The target was a bacterial toxin of the BrnT family.

Target sequence: MYIILMGKTIISKDNRFEWDEEKNIANIEKHGIAFEEILEVFDDPAFLTGYDFEHSAKEDRYYGIGNLNGILIVLVFFTEKKNRIRLISARQAEKELREEYYDYFKKINS

Starting nanobody, numbered sequentially along the chain: DVQLQASGGGSVQAGGSLRLSCVASQNDIDFEMMGWYRQVPGSQRERVALIHYDKIRYAGSVEGRFTISRDNAKNSIYLQMNNLKPEDSAVYYCRAVAYRKYWGQGTQVTVSS

Backbone model:
Amino acid sequence: MYIILMGKTIISKDNRFEWDEEKNIANIEKHGIAFEEILEVFDDPAFLTGYDFEHSAKEDRYYGIGNLNGILIVLVFFTEKKNRIRLISARQAEKELREEYYDYFKKINS
Amino acid sequence: DVQLQASGGGSVQAGGSLRLSCVASQNDIDFEMMGWYRQVPGSQRERVALIHYDKIRYAGSVEGRFTISRDNAKNSIYLQMNNLKPEDSAVYYCRAVAYRKYWGQGTQVTVSS
């Protein structure tokens, strides 16, 4: 049985990602998405990265928009750690962000 | 395939000044964020200054001494470093964000007592 402790950091099997399990649980409750389910979005060749200035006071925070295997366009917020990407939140991208993603997708595939 | 080229490092005595430059290989990209970072061996890279569109942010340790500026026509940023201290010695890197994250090659800054 895997016991979730307050402040527990989970590391993905491929060692590329990490997250706070309490944030993952909250993300499932709020957005219906588990962090484990969206890791492949970072492998999207059209993964779009922007800077989250409002939440970057102490450390850089980024947002990403990517296609999860043709199923949905994901908006993910994350930080860079020395060895890993640390996930903060993830949700389905709304219409305006989906349009921005597809405009970028067309640009890099034309 | 955007490349950032940082330059302008060197050795100065404490109290001196240096001006760093970072030039992007393409000038038709609208970078939403550009910034300067520094790293001493054995430490994590730390943010020194950034520009996000028209907003500027400095690390507390350099505020009042360093000035970041941007020339959109040349797709370049600069870091004017005044009143340098030995603690400012580091390799300085530039970063840019527009759909992807880019780093430049570092430029060494050494400040002698």

Every structure and every effect on binding described here was computed, so each is an informed guess and none is a measurement.

The first candidate carried the swap R57→V in the binder's CDR2. The arginine had hydrogen-bonded to the backbone of target F53 and S56 and rested against F53 and A57. The swap yielded a binder predicted to grip the target less firmly than the parent sequence, which at this point was the starting nanobody. Valine lay against target Y51 and F53 in a shifted pose, where binder E32 lost its hold on target G50 and Y51, and binder M33 picked up target T49, G50 and Y62. The new packing probably could not replace the hydrogen bonds, which a valine side chain cannot make. The swap was dropped.

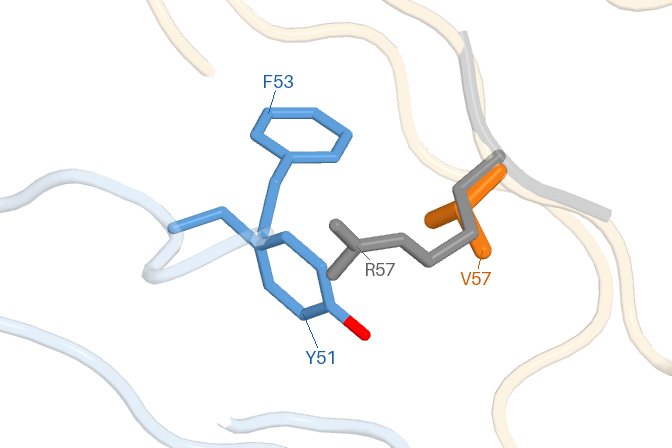
R57→V near target Y51 and F53, with the old binder laid onto the new pose, the old side chain in gray, the new one in orange and target residues in blue. In every panel, a dashed line is a polar contact in that particular model; the discussion ignores those that don't recur across predictions.

Next came H52→I, also in CDR2, where the histidine had sat against the aromatic rings of target Y51 and F53. Of the two sequences, the parent was predicted to be the better binder by far. The variant could not be placed on the target with confidence, so its contacts could not be read. A flat ring may suit this aromatic surface better than a branched aliphatic side chain does.

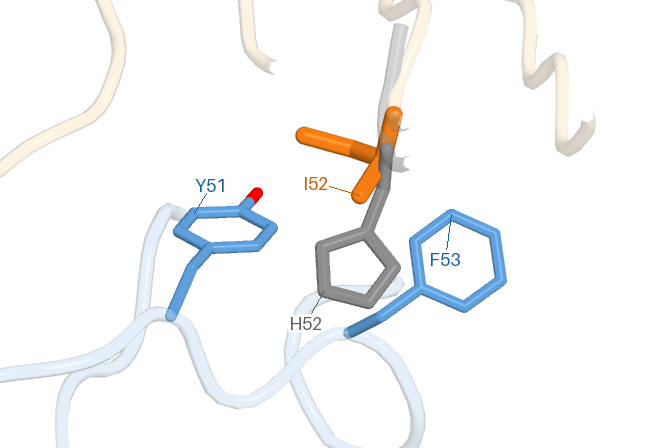
H52→I with target Y51 and F53.

K55→V replaced a CDR2 lysine that had leaned on target F53 and formed a salt bridge with target E54. The variant's predicted affinity decreased sharply. Valine still touched F53, but the salt bridge was gone, as were the contacts of binder E32 with target G50 and binder R57 with target A57. Losing a long, positively charged side chain beside an acidic residue was a plausible cause, and the lysine stayed.

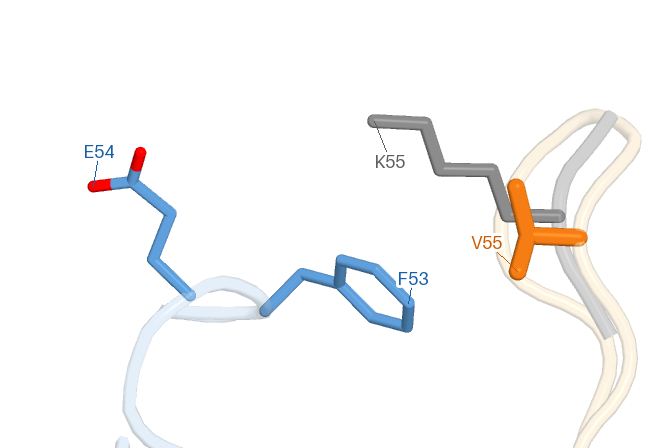
K55→V with target F53 and E54.

R57→S put a small polar residue in place of the arginine that bonded to the backbone of target F53 and S56. Given this swap, the model expected greatly diminished binding. Serine touched target Y51 and F53, and the pose moved again. Binder E32 came away from target G50 and Y51, while additions such as a hydrogen bond from binder Y37 to target Y62 did not compensate. Polarity alone seemed insufficient, presumably because serine lacks arginine's reach to the target loop.

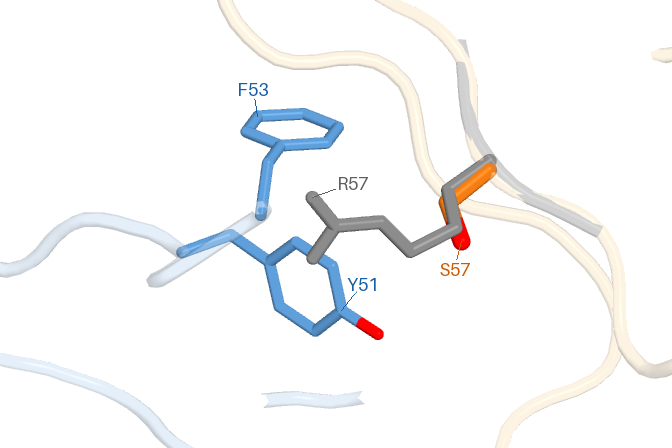
R57→S near target Y51 and F53, with the old binder laid onto the new pose.

The candidate H52→R exchanged the histidine lying against target Y51 and F53 for a long, charged side chain. Engineered into the parent sequence, it loosened predicted binding considerably. Arginine kept the contact with F53 but not with Y51, and binder E32 lost target G50. The compact histidine ring apparently fitted this pair of aromatic residues better than a flexible chain could.

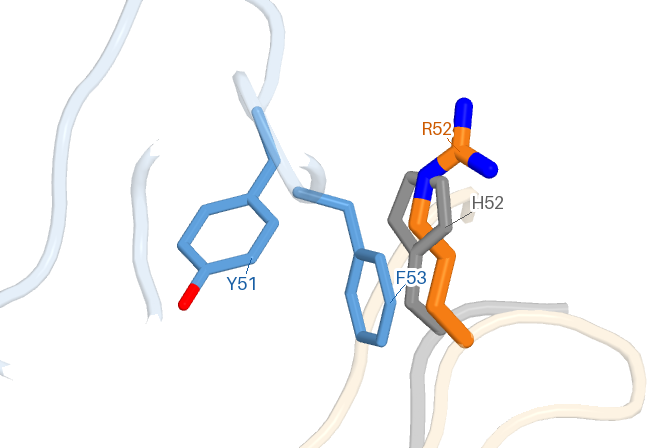
H52→R with target Y51 and F53.

In CDR3, Y99→V altered a tyrosine whose side chain had touched target L48 and Y104 and whose backbone had hydrogen-bonded to that of target T49. The resulting binder was expected to hold the target less firmly than the parent sequence. Valine retained all of these interactions, so the contacts did not explain the decline.

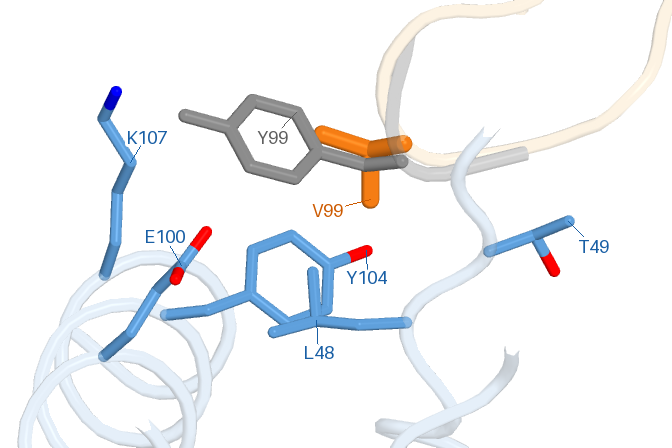
Y99→V with target L48, T49, E100, Y104 and K107.

Y99→L tried a longer aliphatic residue at the same site, where tyrosine met target L48, T49 and Y104. Between parent and variant, the prediction favored the parent. Leucine also kept the packing and the backbone hydrogen bond, again leaving no visible cause. An unchanged set of neighbors was evidently no guarantee of an unchanged outcome, and neither aliphatic swap was kept.

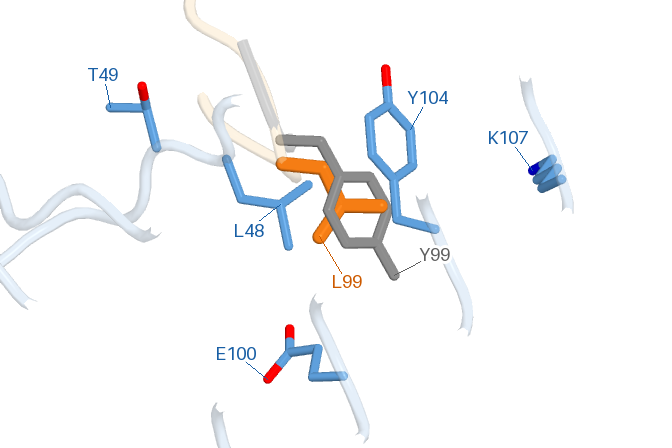
Y99→L with target L48, T49, E100, Y104 and K107.

M33→A shortened a CDR1 methionine that had rested on target Y51. The variant's computed affinity was roughly maintained. Alanine still reached Y51, suggesting that the far end of the methionine contributed little. With no clear gain, the parent sequence stayed as it was.

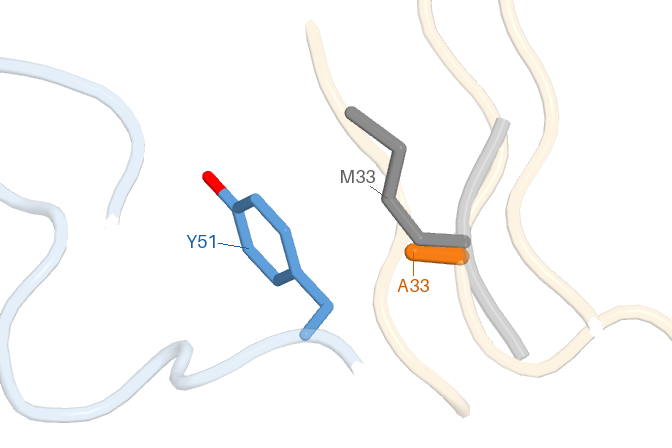
M33→A with target Y51.

Y99→K brought a positive charge to the position where tyrosine lay against target L48 and Y104 and paired its backbone with T49. The model expected binding to be essentially unaltered. Lysine preserved those interactions and added a salt bridge with target E100. That charge pair may explain why lysine fared better than valine or leucine, although it gave no net advantage over tyrosine and was not adopted.

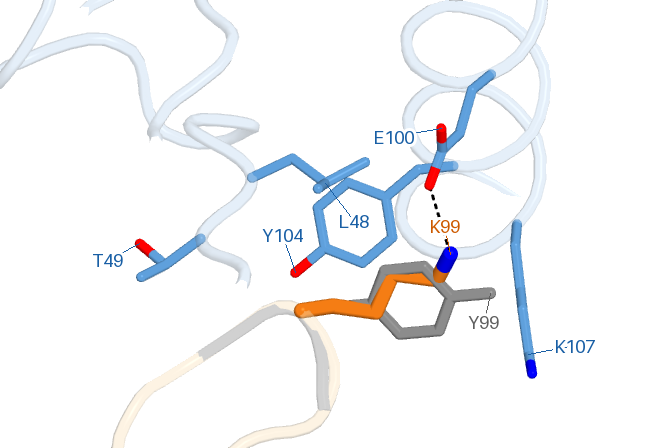
Y99→K with target L48, T49, E100, Y104 and K107.

One residue earlier in CDR3, A98→Y enlarged an alanine that had only grazed target T49. Introduced into the parent sequence, the swap tightened predicted binding. The tyrosine formed a hydrogen bond with K107 on a target helix. A long side chain with a polar tip probably reached a partner that alanine could not, at a position with little to lose. This candidate became the parent sequence.

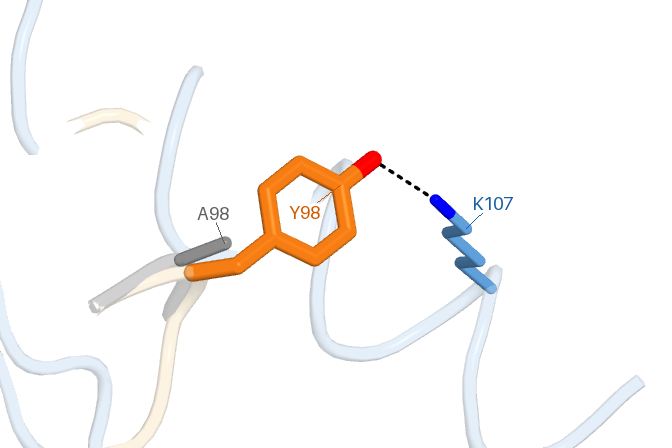
A98→Y with target K107.

On that background, M33→F put an aromatic ring in place of the methionine touching target Y51. This gave a binder modelled to grip less firmly than the parent sequence. Phenylalanine touched Y51 too, and binder R47 gained a contact with target E59, but binder E32 and L50 both stopped packing against Y51, and E32 also lost target G50. Since alanine had been tolerated here, the likely trouble was a rigid, bulky ring crowding its neighbors.

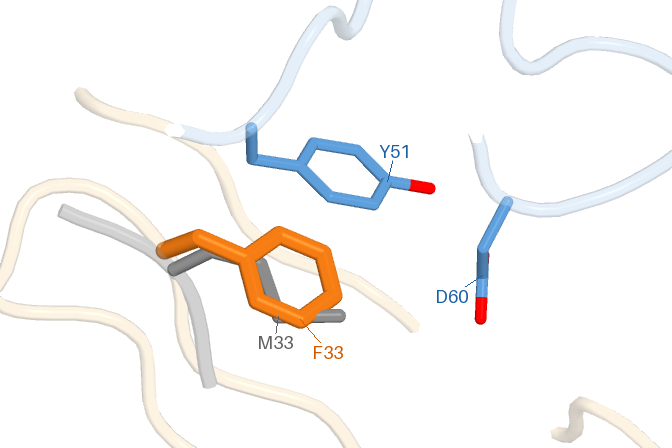
M33→F with target Y51 and D60.

H52→L offered a leucine to target Y51 and F53, the histidine's partners. The better predicted binder of the pair was the parent sequence. Leucine touched both rings, yet binder E32 lost its packing on target G50 and Y51, and binder R100 lost a hydrogen bond that it made in the current parent to the backbone of target P45. Together with the isoleucine and arginine results, this suggested that the site preferred histidine's particular shape or polarity.

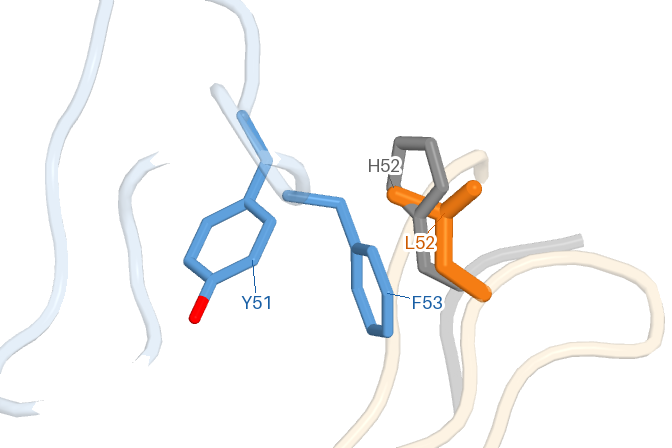
H52→L with target Y51 and F53.

L50→W enlarged another CDR2 residue nestled against target Y51 and F53. Predicted affinity decreased. Despite its size, tryptophan hardly met either ring. Binder R57 also lost its hydrogen bond to the backbone of target S56, although binder R47 gained packing against target E59 and D60. The indole was probably too large for the space that leucine filled, and the swap was set aside.

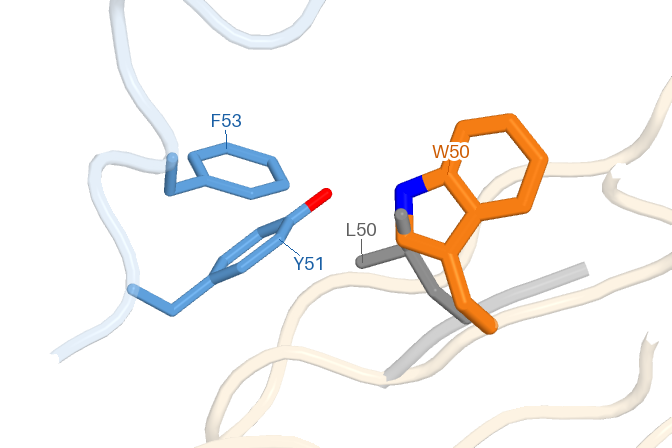
L50→W with target Y51 and F53.

R57→Y substituted an aromatic residue for the arginine that lay on target F53 and bonded to the backbone of F53 and S56. With this swap, the model expected much weaker binding. No reliable pose emerged, so there were no new contacts to interpret. Like valine and serine, tyrosine presumably could not reproduce the way arginine's long chain delivered hydrogen bond donors to the target backbone.

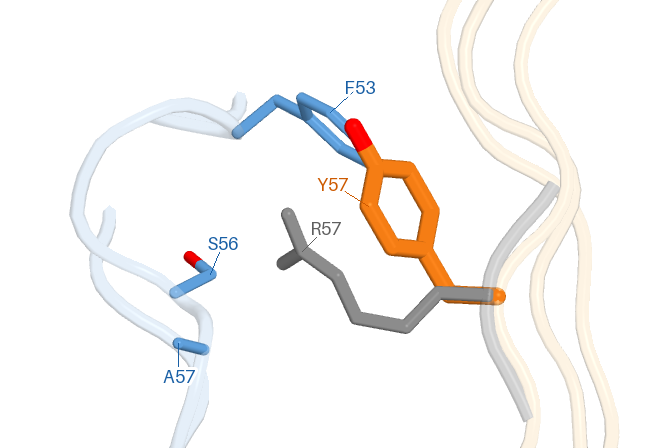
R57→Y near target F53, S56 and A57, with the variant laid onto the earlier design's pose.

Back in CDR3, R100→I replaced an arginine that had hydrogen-bonded to target Y104 and to the backbone of target P45. Built into the parent sequence, it loosened the computed binding. Isoleucine merely brushed target F47, T49 and Y104. It likely gave up the polar interactions without burying enough surface in return, so the arginine was retained.

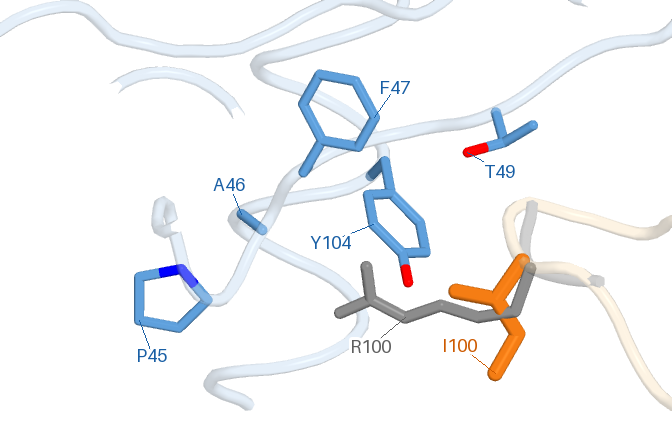
R100→I with target P45, A46, F47, T49 and Y104.

Y99→G removed the side chain that had touched target L48 and Y104, at the residue whose backbone paired with target T49. The swap produced a binder predicted to grip more firmly than the parent sequence. Glycine lost the packing but kept the backbone hydrogen bond. Binder E32 traded its packing on target G50 and Y51 for packing and a hydrogen bond with target Y63, though it also came close to the like-charged target E100. Binder R100 lost its bond to target P45. Glycine's flexibility may have let the loops settle more favorably, perhaps by making room for the neighboring Y98, which the earlier candidates at this position lacked. The swap was carried into the parent sequence.

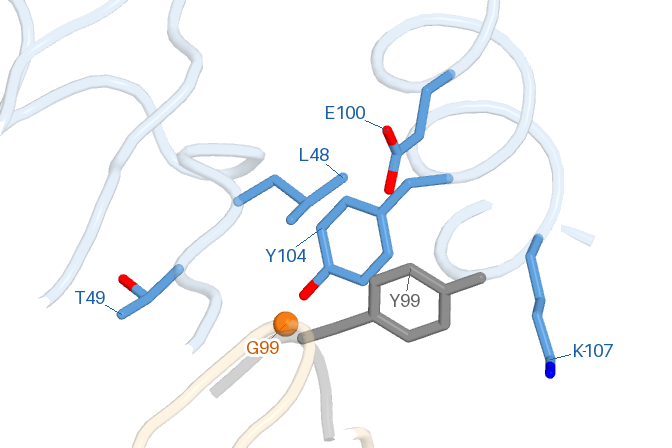
Y99→G with target L48, T49, E100, Y104 and K107.

R95→K changed a CDR3 arginine that had formed a hydrogen bond with target Y62 and a salt bridge with target E80. Of the parent sequence and the variant, neither was clearly the better predicted binder. Lysine kept a hydrogen bond to Y62, packed against it, and paired with target D60 instead of E80, while binder R57 regained contact with target A57. One acidic partner appeared to serve about as well as the other, and the parent sequence was kept.

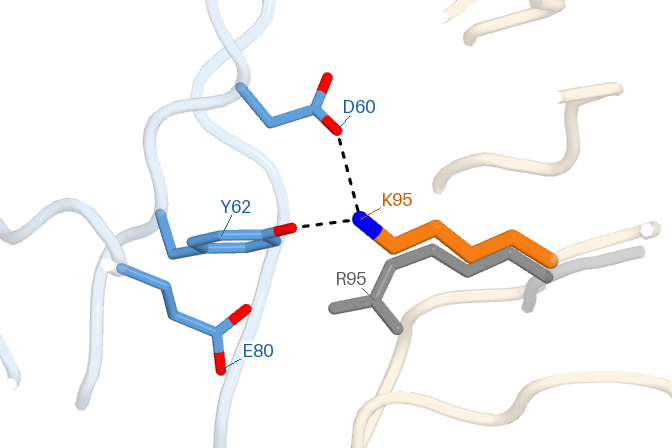
R95→K with target D60, Y62 and E80.

The best design overall combined A98→Y and Y99→G. It was predicted to bind far better than the starting nanobody, with a confidently modelled interface. In this complex, binder Y98 lay against target L48 and hydrogen-bonded to target E100, while target K107 bonded to the backbone of binder D28. The contact first seen with a useful swap was therefore not the one that lasted.

Final sequence: DVQLQASGGGSVQAGGSLRLSCVASQNDIDFEMMGWYRQVPGSQRERVALIHYDKIRYAGSVEGRFTISRDNAKNSIYLQMNNLKPEDSAVYYCRAVYGRKYWGQGTQVTVSS

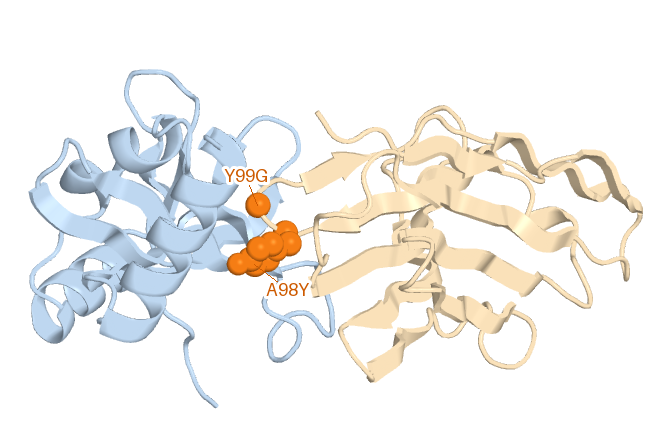
The whole final complex, with the target in pale blue, the binder in pale orange and the side chains that differ from the start as orange spheres.

For this target, the predictions favored a close fit around its aromatic Y51 and F53, supplied by binder L50, H52 and a residue at 33 such as methionine or alanine. They also favored long, basic side chains along the adjoining target loop, with K55 beside F53 and R57 bonding to the backbone. Binder Y37 and R47 engaged target D60, and K101 paired with target E80, although these positions were never varied. Binder position 95 accepted either arginine or lysine near the same acidic residues. In the rest of CDR3, the preferred arrangement was tyrosine at 98 reaching toward the target helix, glycine at 99 keeping the backbone bond to target T49, and arginine over isoleucine at 100. The predictions argued against bulky rings at binder positions 33 and 50, valine or leucine at 99, and every replacement tried for H52, K55 and R57.